# Nanobody variants against a dioxygenase

Target, dioxygenase: MTQGPRVYGSERDDPAPGPQPGRDYRELTGGPLDGQLIEVTGWTEEDITTGAYLITPHSAFGPGGRASYGPTFSRPDGPWVWEGDVP

Starting nanobody, numbered sequentially along its chain: QVQLQESGGGLVQAGGSLRLSCTTSGFNISLYAMSWFRQAPGEEREFVGAISWNGGTTDYADSVEGRFTISRDNAKNTFYLQMNSLKTEDTAVYYCARARKAMDPGLYEEDFGVWGQGTQVTVSS

This is the structural model for those sequences.
Amino acid sequence: MTQGPRVYGSERDDPAPGPQPGRDYRELTGGPLDGQLIEVTGWTEEDITTGAYLITPHSAFGPGGRASYGPTFSRPDGPWVWEGDVP
Amino acid sequence: QVQLQESGGGLVQAGGSLRLSCTTSGFNISLYAMSWFRQAPGEEREFVGAISWNGGTTDYADSVEGRFTISRDNAKNTFYLQMNSLKTEDTAVYYCARARKAMDPGLYEEDFGVWGQGTQVTVSS
């Protein structure tokens, strides 16, 4: 058995790190956060399409580094794909 | 749809105060780092100050620290710059800017990709 996907930013001792009912998510594909979810509950379509920089120590730049994610042009309502890391 | 509009600029005497507002629409201000920049004629655009997307951290240029205060009201989608003890060298067009991406701490000018049209502040002696 494999665990379900983790939501980005879950606290280290969270007993339920996966998605919660009634909330909205996008899958993170590729890069240091591959296979995780980002919660976008209440985000406008514009904010979701814009995407985000996600702080993670697992980026190419280590602690404090950021991984860029957002949907592709052809699938604005699809998974967020890794767009590279930035310091 | 994404819009930033500055207001509150004008003519003020040195030593006076002004409060600039940046009214935003088309995005949720609480998701983004927000900043103020300024540009005097013939000069490059200069960082004034920024507030982090998580709301807890502000940063200011040395030239304005202690005199300017940044704040925001997420319920009103509005971002502010309170300017006190104004000097003639503060004369410039002031721009508000939003970070290019959500959840970015906004550490560098290149992280800001959405800009307002600017409001003129003129400080007379």
């Amino acid at each position: 058995m494999t665990q379900g996907p983790r939501v980005y930013g879950s606290e280290r001792d969270d007993p339920a790190p996966g998605p919660q009912p009634g909330r909205d998510y996008r899958e993170l594909t590729g890069g240091p956060l591959d296979g995780q979810l980002i919660e976008v509950t209440g985000w406008t379509e514009e904010d979701i399409t814009t995407g985000a920089y996600l702080i993670t120590p697992h980026s190419a730049f280590g602690p404090g580094g950021r991984a860029s994610y957002g949907p592709t042009f052809s699938r604005p309502d699809g998974p967020w794909v890794w767009e590279g890391d930035v310091p | 749809q994404v819009q930033l509009q500055e207001s509150g600029g004008g003519l003020v005497q040195a030593g006076g105060s002004l409060r600039l507002s940046c009214t935003t629409s088309g995005f949720n201000i609480s998701l983004y780092a927000m900043s103020w920049f300024r540009q005097a004629p013939g000069e490059e655009r200069e960082f004034v100050g920024a507030i982090s997307w998580n709301g807890g951290t502000t940063d200011y240029a040395d030239s304005v620290e202690g005199r300017f205060t940044i704040s925001r009201d997420n319920a009103k989608n509005t971002f502010y710059l309170q300017m006190n003890s104004l000097k003639t060298e503060d004369t410039a067009v002031y721009y508000c800017a939003r970070a290019r991406k959500a959840m970015d701490p906004g550490l560098y000018e290149e992280d800001f990709g959405v800009w307002g049209q600017g409001t003129q502040v003129t400080v007379s002696s």

All structures and binding effects described here come from calculation, not from experiment.

1. G113Y, in the nanobody's CDR3, reduces predicted binding, so the starting design remains the parent, the best design so far. The glycine has no steady contact with the target, and the tyrosine variant cannot be placed reliably. The contacts do not explain the loss, though the loop may need glycine's flexibility.

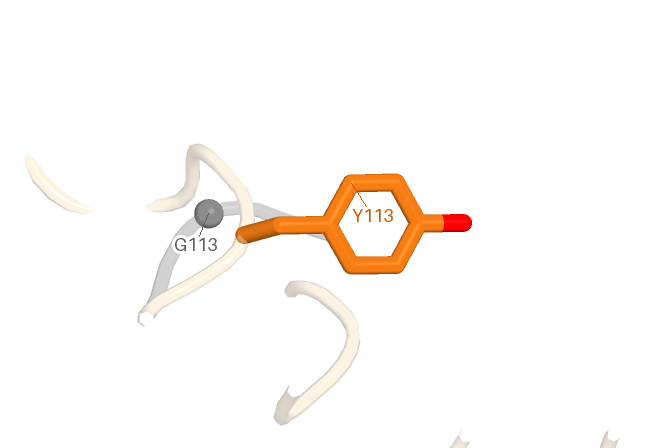
G113Y laid onto the parent's pose, with the old side chain gray and the new one orange; target residues, blue in close-ups, are too distant to appear. Each close-up shows one of several predicted models, with close polar atoms joined by dashes; only those that persist from model to model count as bonds in the text.

2. With A102Y and D104Y together in CDR3, the design ranks lower. In the parent, A102 lies against target W43 and A52, while D104 touches target Y53 and forms a salt bridge with R66. The variant's binding mode is uncertain. Crowding at 102 or the lost charge at 104 could be responsible, and neither edit is kept.

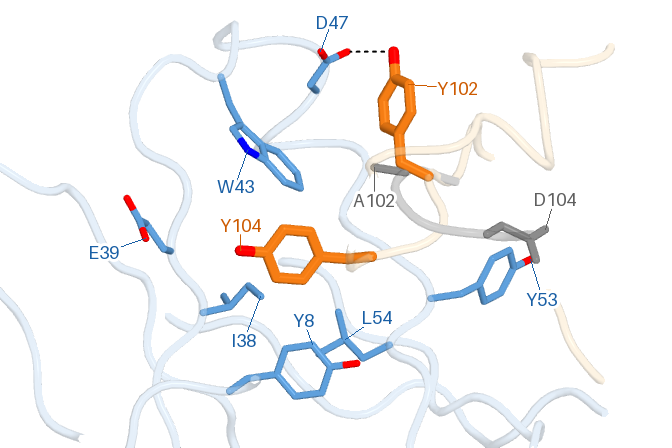
A102Y and D104Y, with target residues including W43, D47, Y53 and L54.

3. The CDR1 edit N28T improves predicted binding and gives the new parent. Asparagine makes a backbone hydrogen bond to D47, on a target helix. Threonine keeps it and adds a side-chain hydrogen bond to the same residue. A hydroxyl suits a carboxylate partner, which plausibly accounts for the gain.

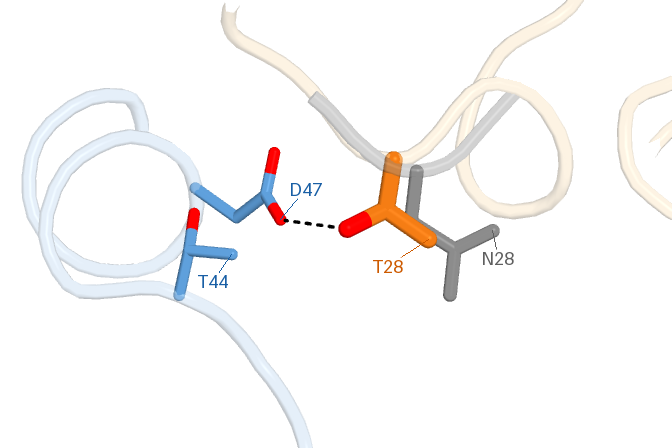
N28T beside target T44 and D47.

4. L31V, also in CDR1, is expected to give a much weaker binder and is dropped. Leucine rests against target W43 and D47, whereas valine yields no dependable model of the complex. The shorter, β-branched side chain may fail to reach the tryptophan.

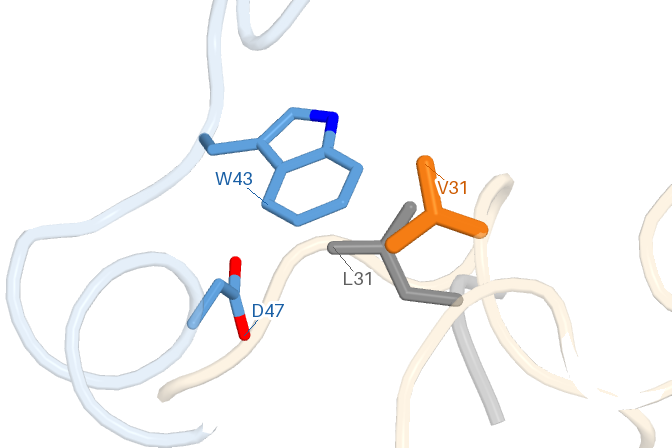
L31V with target W43 and D47.

5. L31Y ranks far lower than the parent, so leucine stays. Tyrosine still meets target W43 and D47, and the contacts alone do not account for the drop. Taken with valine, the result suggests that this site selects for leucine's particular size and shape.

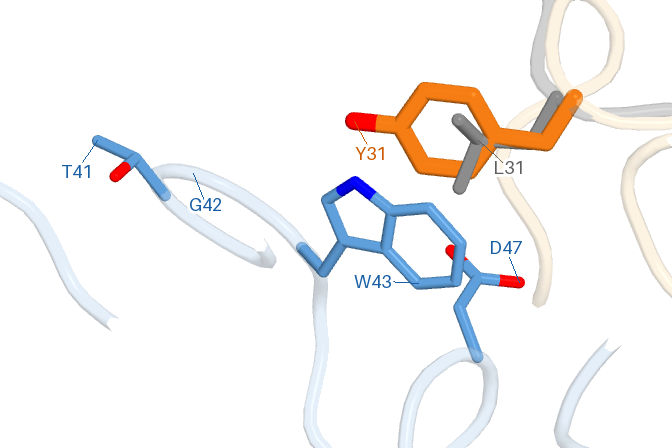
L31Y near target T41, G42, W43 and D47.

6. The CDR3 charge reversal D111K is strongly disfavored by the calculation and is set aside. Aspartate forms a salt bridge with target R66. The lysine variant has no trustworthy pose, but in the parent's arrangement it would probably turn that attraction into repulsion.

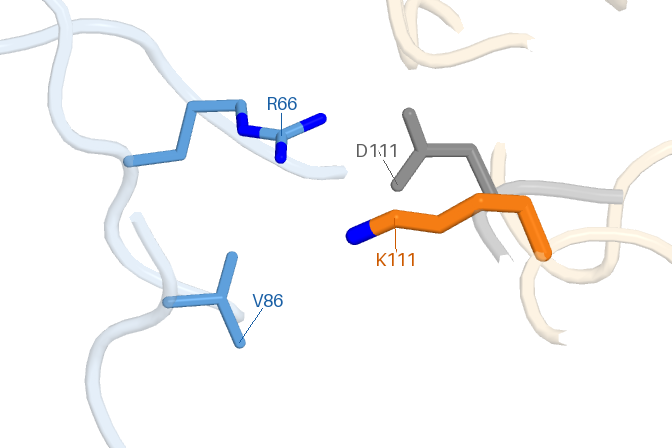
D111K with target R66 and V86.

7. The CDR3 variant P105A is predicted to bind better and becomes the parent. Proline touches target I55, while alanine has no lasting contact, so the gain has no evident source at the interface. Removing the proline ring may let neighboring loop residues settle more comfortably.

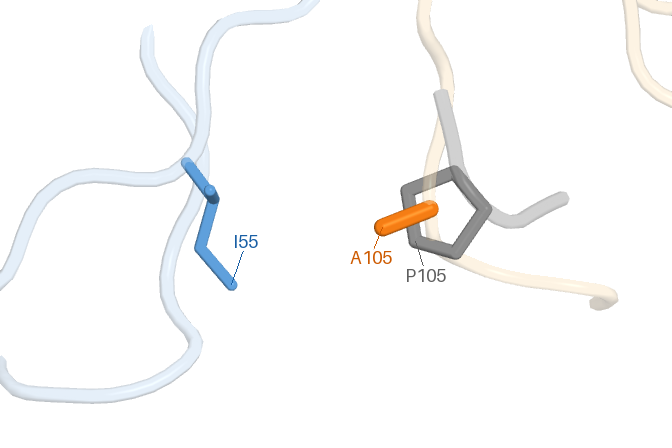
P105A beside target I55.

8. Pairing F27H with L31V in CDR1 greatly reduces predicted binding, and both edits are discarded. In the parent, F27 only grazes target D47, while L31 lies against W43 and D47. The variant cannot be positioned with confidence. L31V alone is costly in step 4 and could explain this result, leaving the histidine's effect unknown.

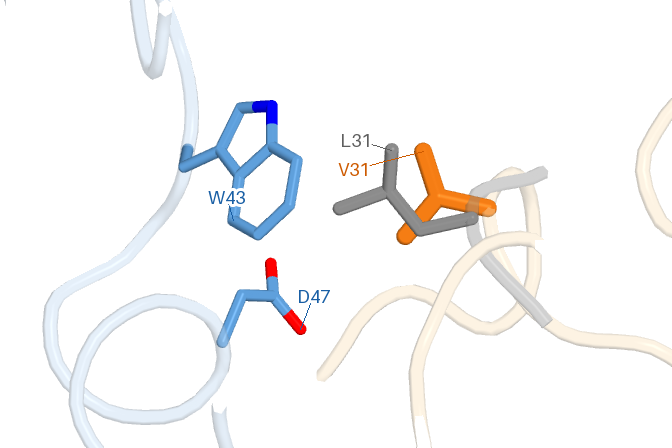
L31V laid onto the parent's pose, with target W43 and D47.

9. K101V, in CDR3, is predicted to bind far worse. The parent's lysine runs along target G51, A52 and Y53, hydrogen-bonds to the backbone of T50 and Y69, and forms a salt bridge with E83. No reliable pose emerges for valine, which presumably lacks both the reach and the charged tip for this role. Lysine is retained.

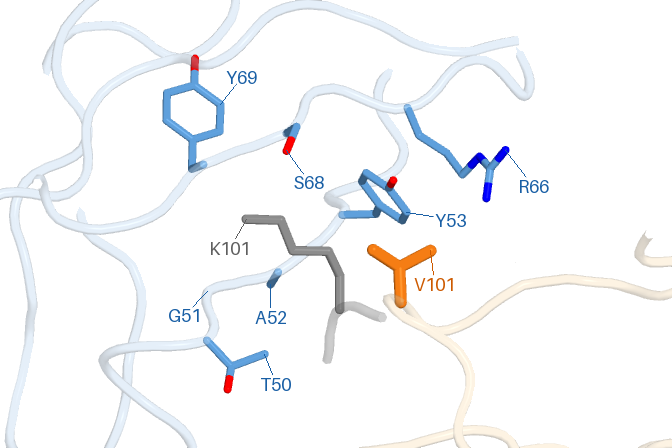
K101V laid onto the parent's pose, with target residues including T50, G51, A52, Y53 and Y69.

10. Y108S leaves predicted binding essentially unchanged, and the parent stands. This CDR3 tyrosine leans on target R66, whereas serine makes no persistent contact. The ring's contribution therefore appears small.

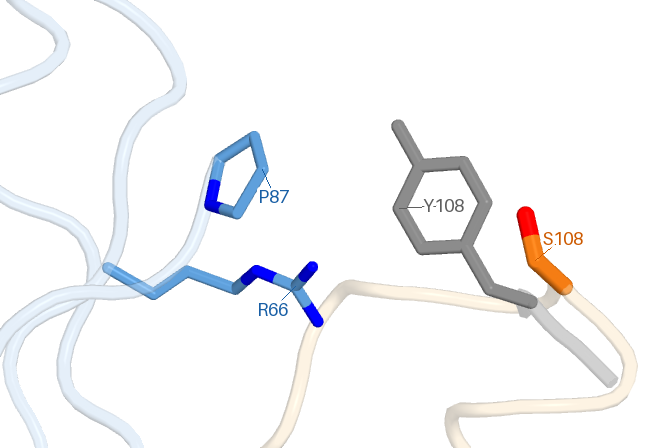
Y108S with target R66 and P87.

11. The calculation strongly disfavors M103Y in CDR3, and methionine stays. It fits a hydrophobic patch formed by target I38, W43, A52 and L54. Tyrosine keeps only the W43 contact, and binder Y108 also loses touch with target R66. A flexible, nonpolar chain seems to follow this surface better than a rigid ring with a polar tip.

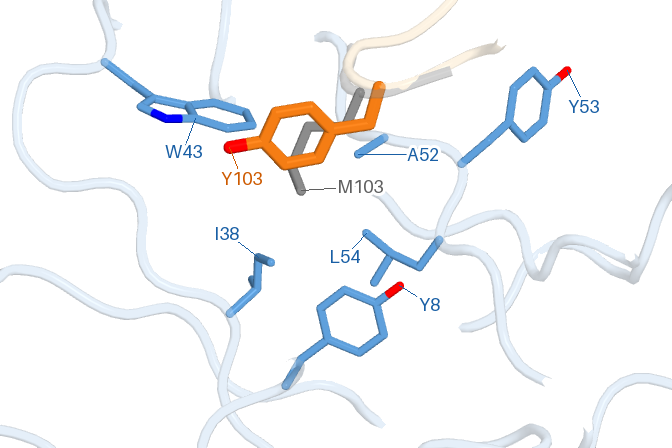
M103Y among target residues including I38, W43, A52 and L54.

12. Y32L, in CDR1, ranks far lower and is not kept. Tyrosine both lies against target D47 and hydrogen-bonds to it. The leucine variant's placement is uncertain, but its side chain cannot donate that bond, a likely handicap beside a carboxylate.

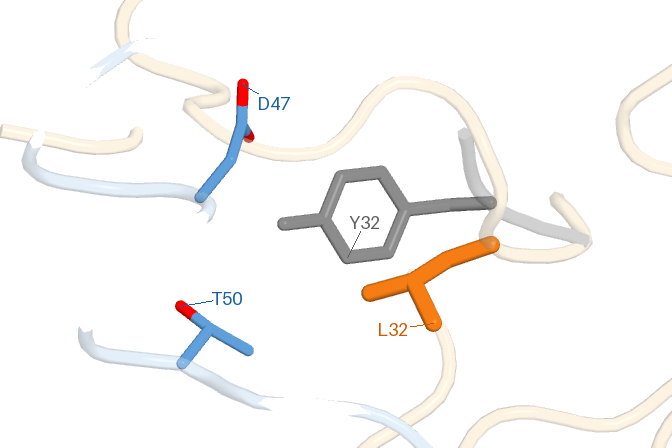
Y32L laid onto the parent's pose, with target D47 and T50.

13. Combining Y32K with D111N is expected to make a much weaker binder, so the parent is retained. K32 replaces tyrosine's contacts with a salt bridge to target D47, and also touches and hydrogen-bonds to T50. N111 rests on target Y53 but gives up the salt bridge to R66. Elsewhere, binder T28 loses its hydrogen bonds to target D47, binder M103 trades target I38 for Y53 and R66, and binder R100 reaches Y53. The new contacts apparently fail to repay those lost, though the cost cannot be assigned to either edit alone.

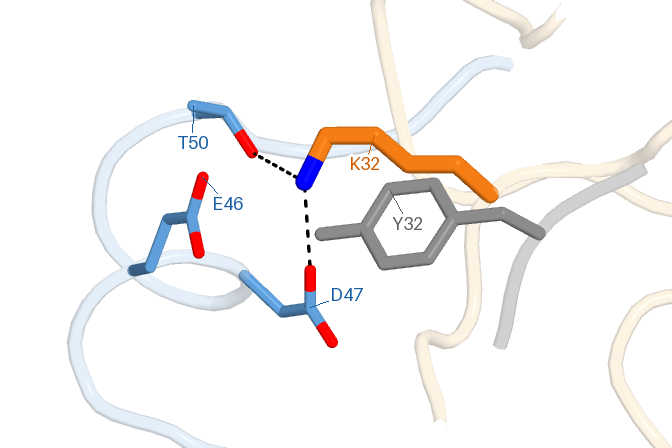
Y32K with target E46, D47 and T50.

14. Predicted binding is sharply reduced by A102P, which is dropped. Besides touching target W43 and A52, alanine pairs its backbone with that of target G51 and Y53, at the edge of a strand. The variant gives no dependable complex. Proline lacks an amide hydrogen and restricts backbone angles, so it probably disrupts this pairing.

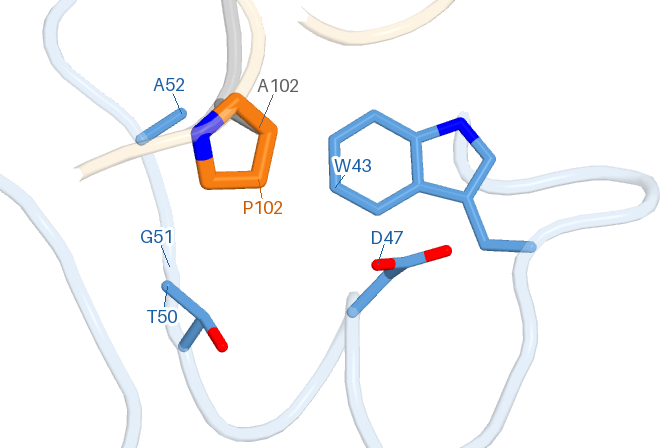
A102P with target W43, D47, T50, G51 and A52.

15. K101F is predicted to bind much worse, and lysine remains. Phenylalanine still contacts target A52 and Y53, but loses the G51 contact, the hydrogen bonds to the target backbone and the E83 salt bridge. Binder M103 also parts from target A52. Together with step 9, this suggests that nonpolar packing cannot replace the ammonium group.

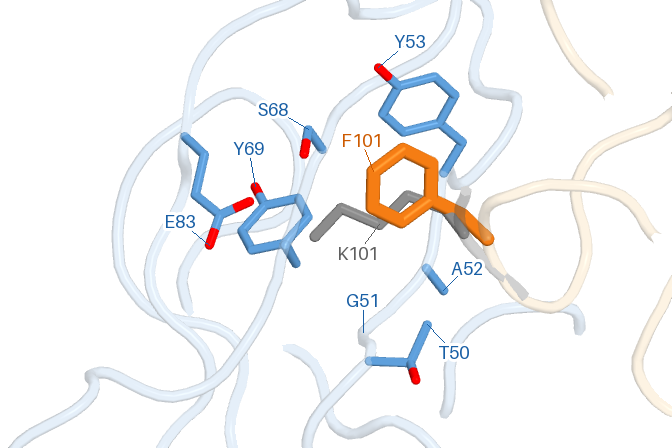
K101F with target residues including T50, A52, Y53, Y69 and E83.

16. N54D in CDR2 and Y108R in CDR3 are together favored by the calculation, and both enter the parent. Binder position 54 has no steady target contact before or after. Where tyrosine leaned on target R66, arginine touches target P87, although its positive charge sits near R66. Binder D111 gains contact with target Y53. The added packing may outweigh the repulsion, but neither edit can be credited separately.

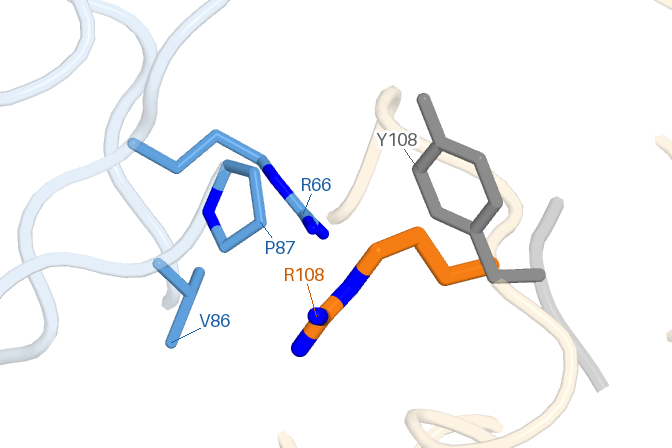
Y108R with target R66, V86 and P87.

17. A102L ranks far lower and is not adopted. Leucine preserves the backbone pairing and the contacts with target W43 and A52, and extends its packing to D47, T50 and G51. Binder R98 gains a salt bridge to target E46, and binder K101 a hydrogen bond to the target Y69 backbone. However, binder M103 loses target A52 and L54, and binder R108 loses target P87. The extra bulk may lever the loop away from its hydrophobic seat.

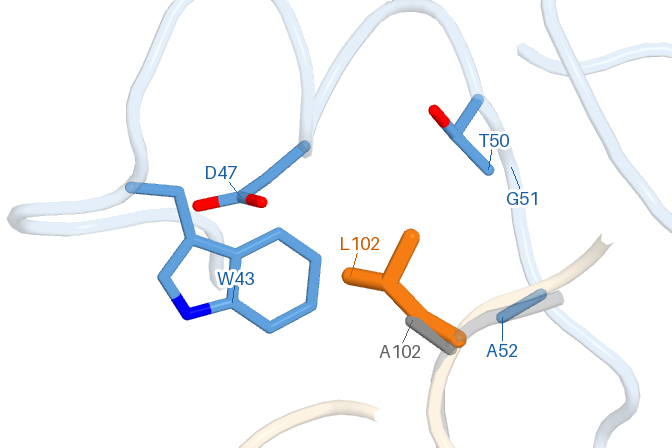
A102L with target W43, D47, T50, G51 and A52.

The best design comes from step 16, carries N28T, N54D, P105A and Y108R, and is predicted to bind far better than the start, with a confidently modelled interface.

Final nanobody: QVQLQESGGGLVQAGGSLRLSCTTSGFTISLYAMSWFRQAPGEEREFVGAISWDGGTTDYADSVEGRFTISRDNAKNTFYLQMNSLKTEDTAVYYCARARKAMDAGLREEDFGVWGQGTQVTVSS

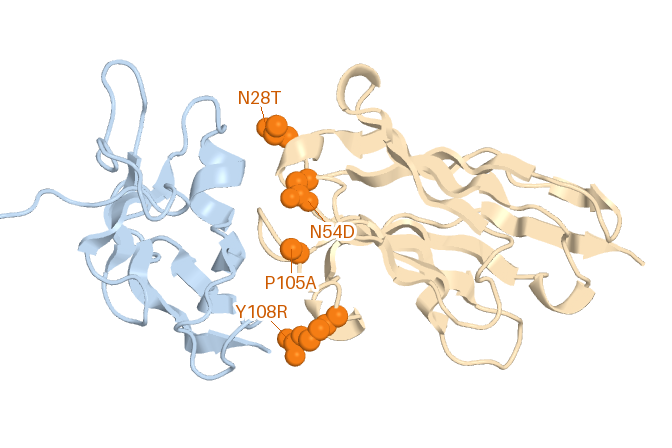
The final complex, with the target pale blue, the binder pale orange and the side chains that differ from the start as orange spheres.

The predictions favor a binder centered on CDR3 positions 101 to 103. Lysine at 101 reaches the target's backbone and E83, a small alanine at 102 pairs with the strand edge, and a flexible methionine at 103 covers the hydrophobic patch around target W43. Aspartate at 111 complements target R66, as does aspartate at 104, although the latter is never tested alone. In CDR1, the calculation prefers leucine at 31 against target W43, and hydroxyl-bearing threonine at 28 and tyrosine at 32 facing target D47.

The periphery appears more tolerant: alanine is favored over proline at 105, serine is neutral at 108, and arginine there is favored together with aspartate at 54. The predictions argue against nonpolar replacements at 101, bulk or proline at 102, tyrosine at 103 or 113, valine or tyrosine at 31, leucine at 32 and a positive charge at 111. Added contacts are a poor guide to predicted binding when they come at the expense of this core.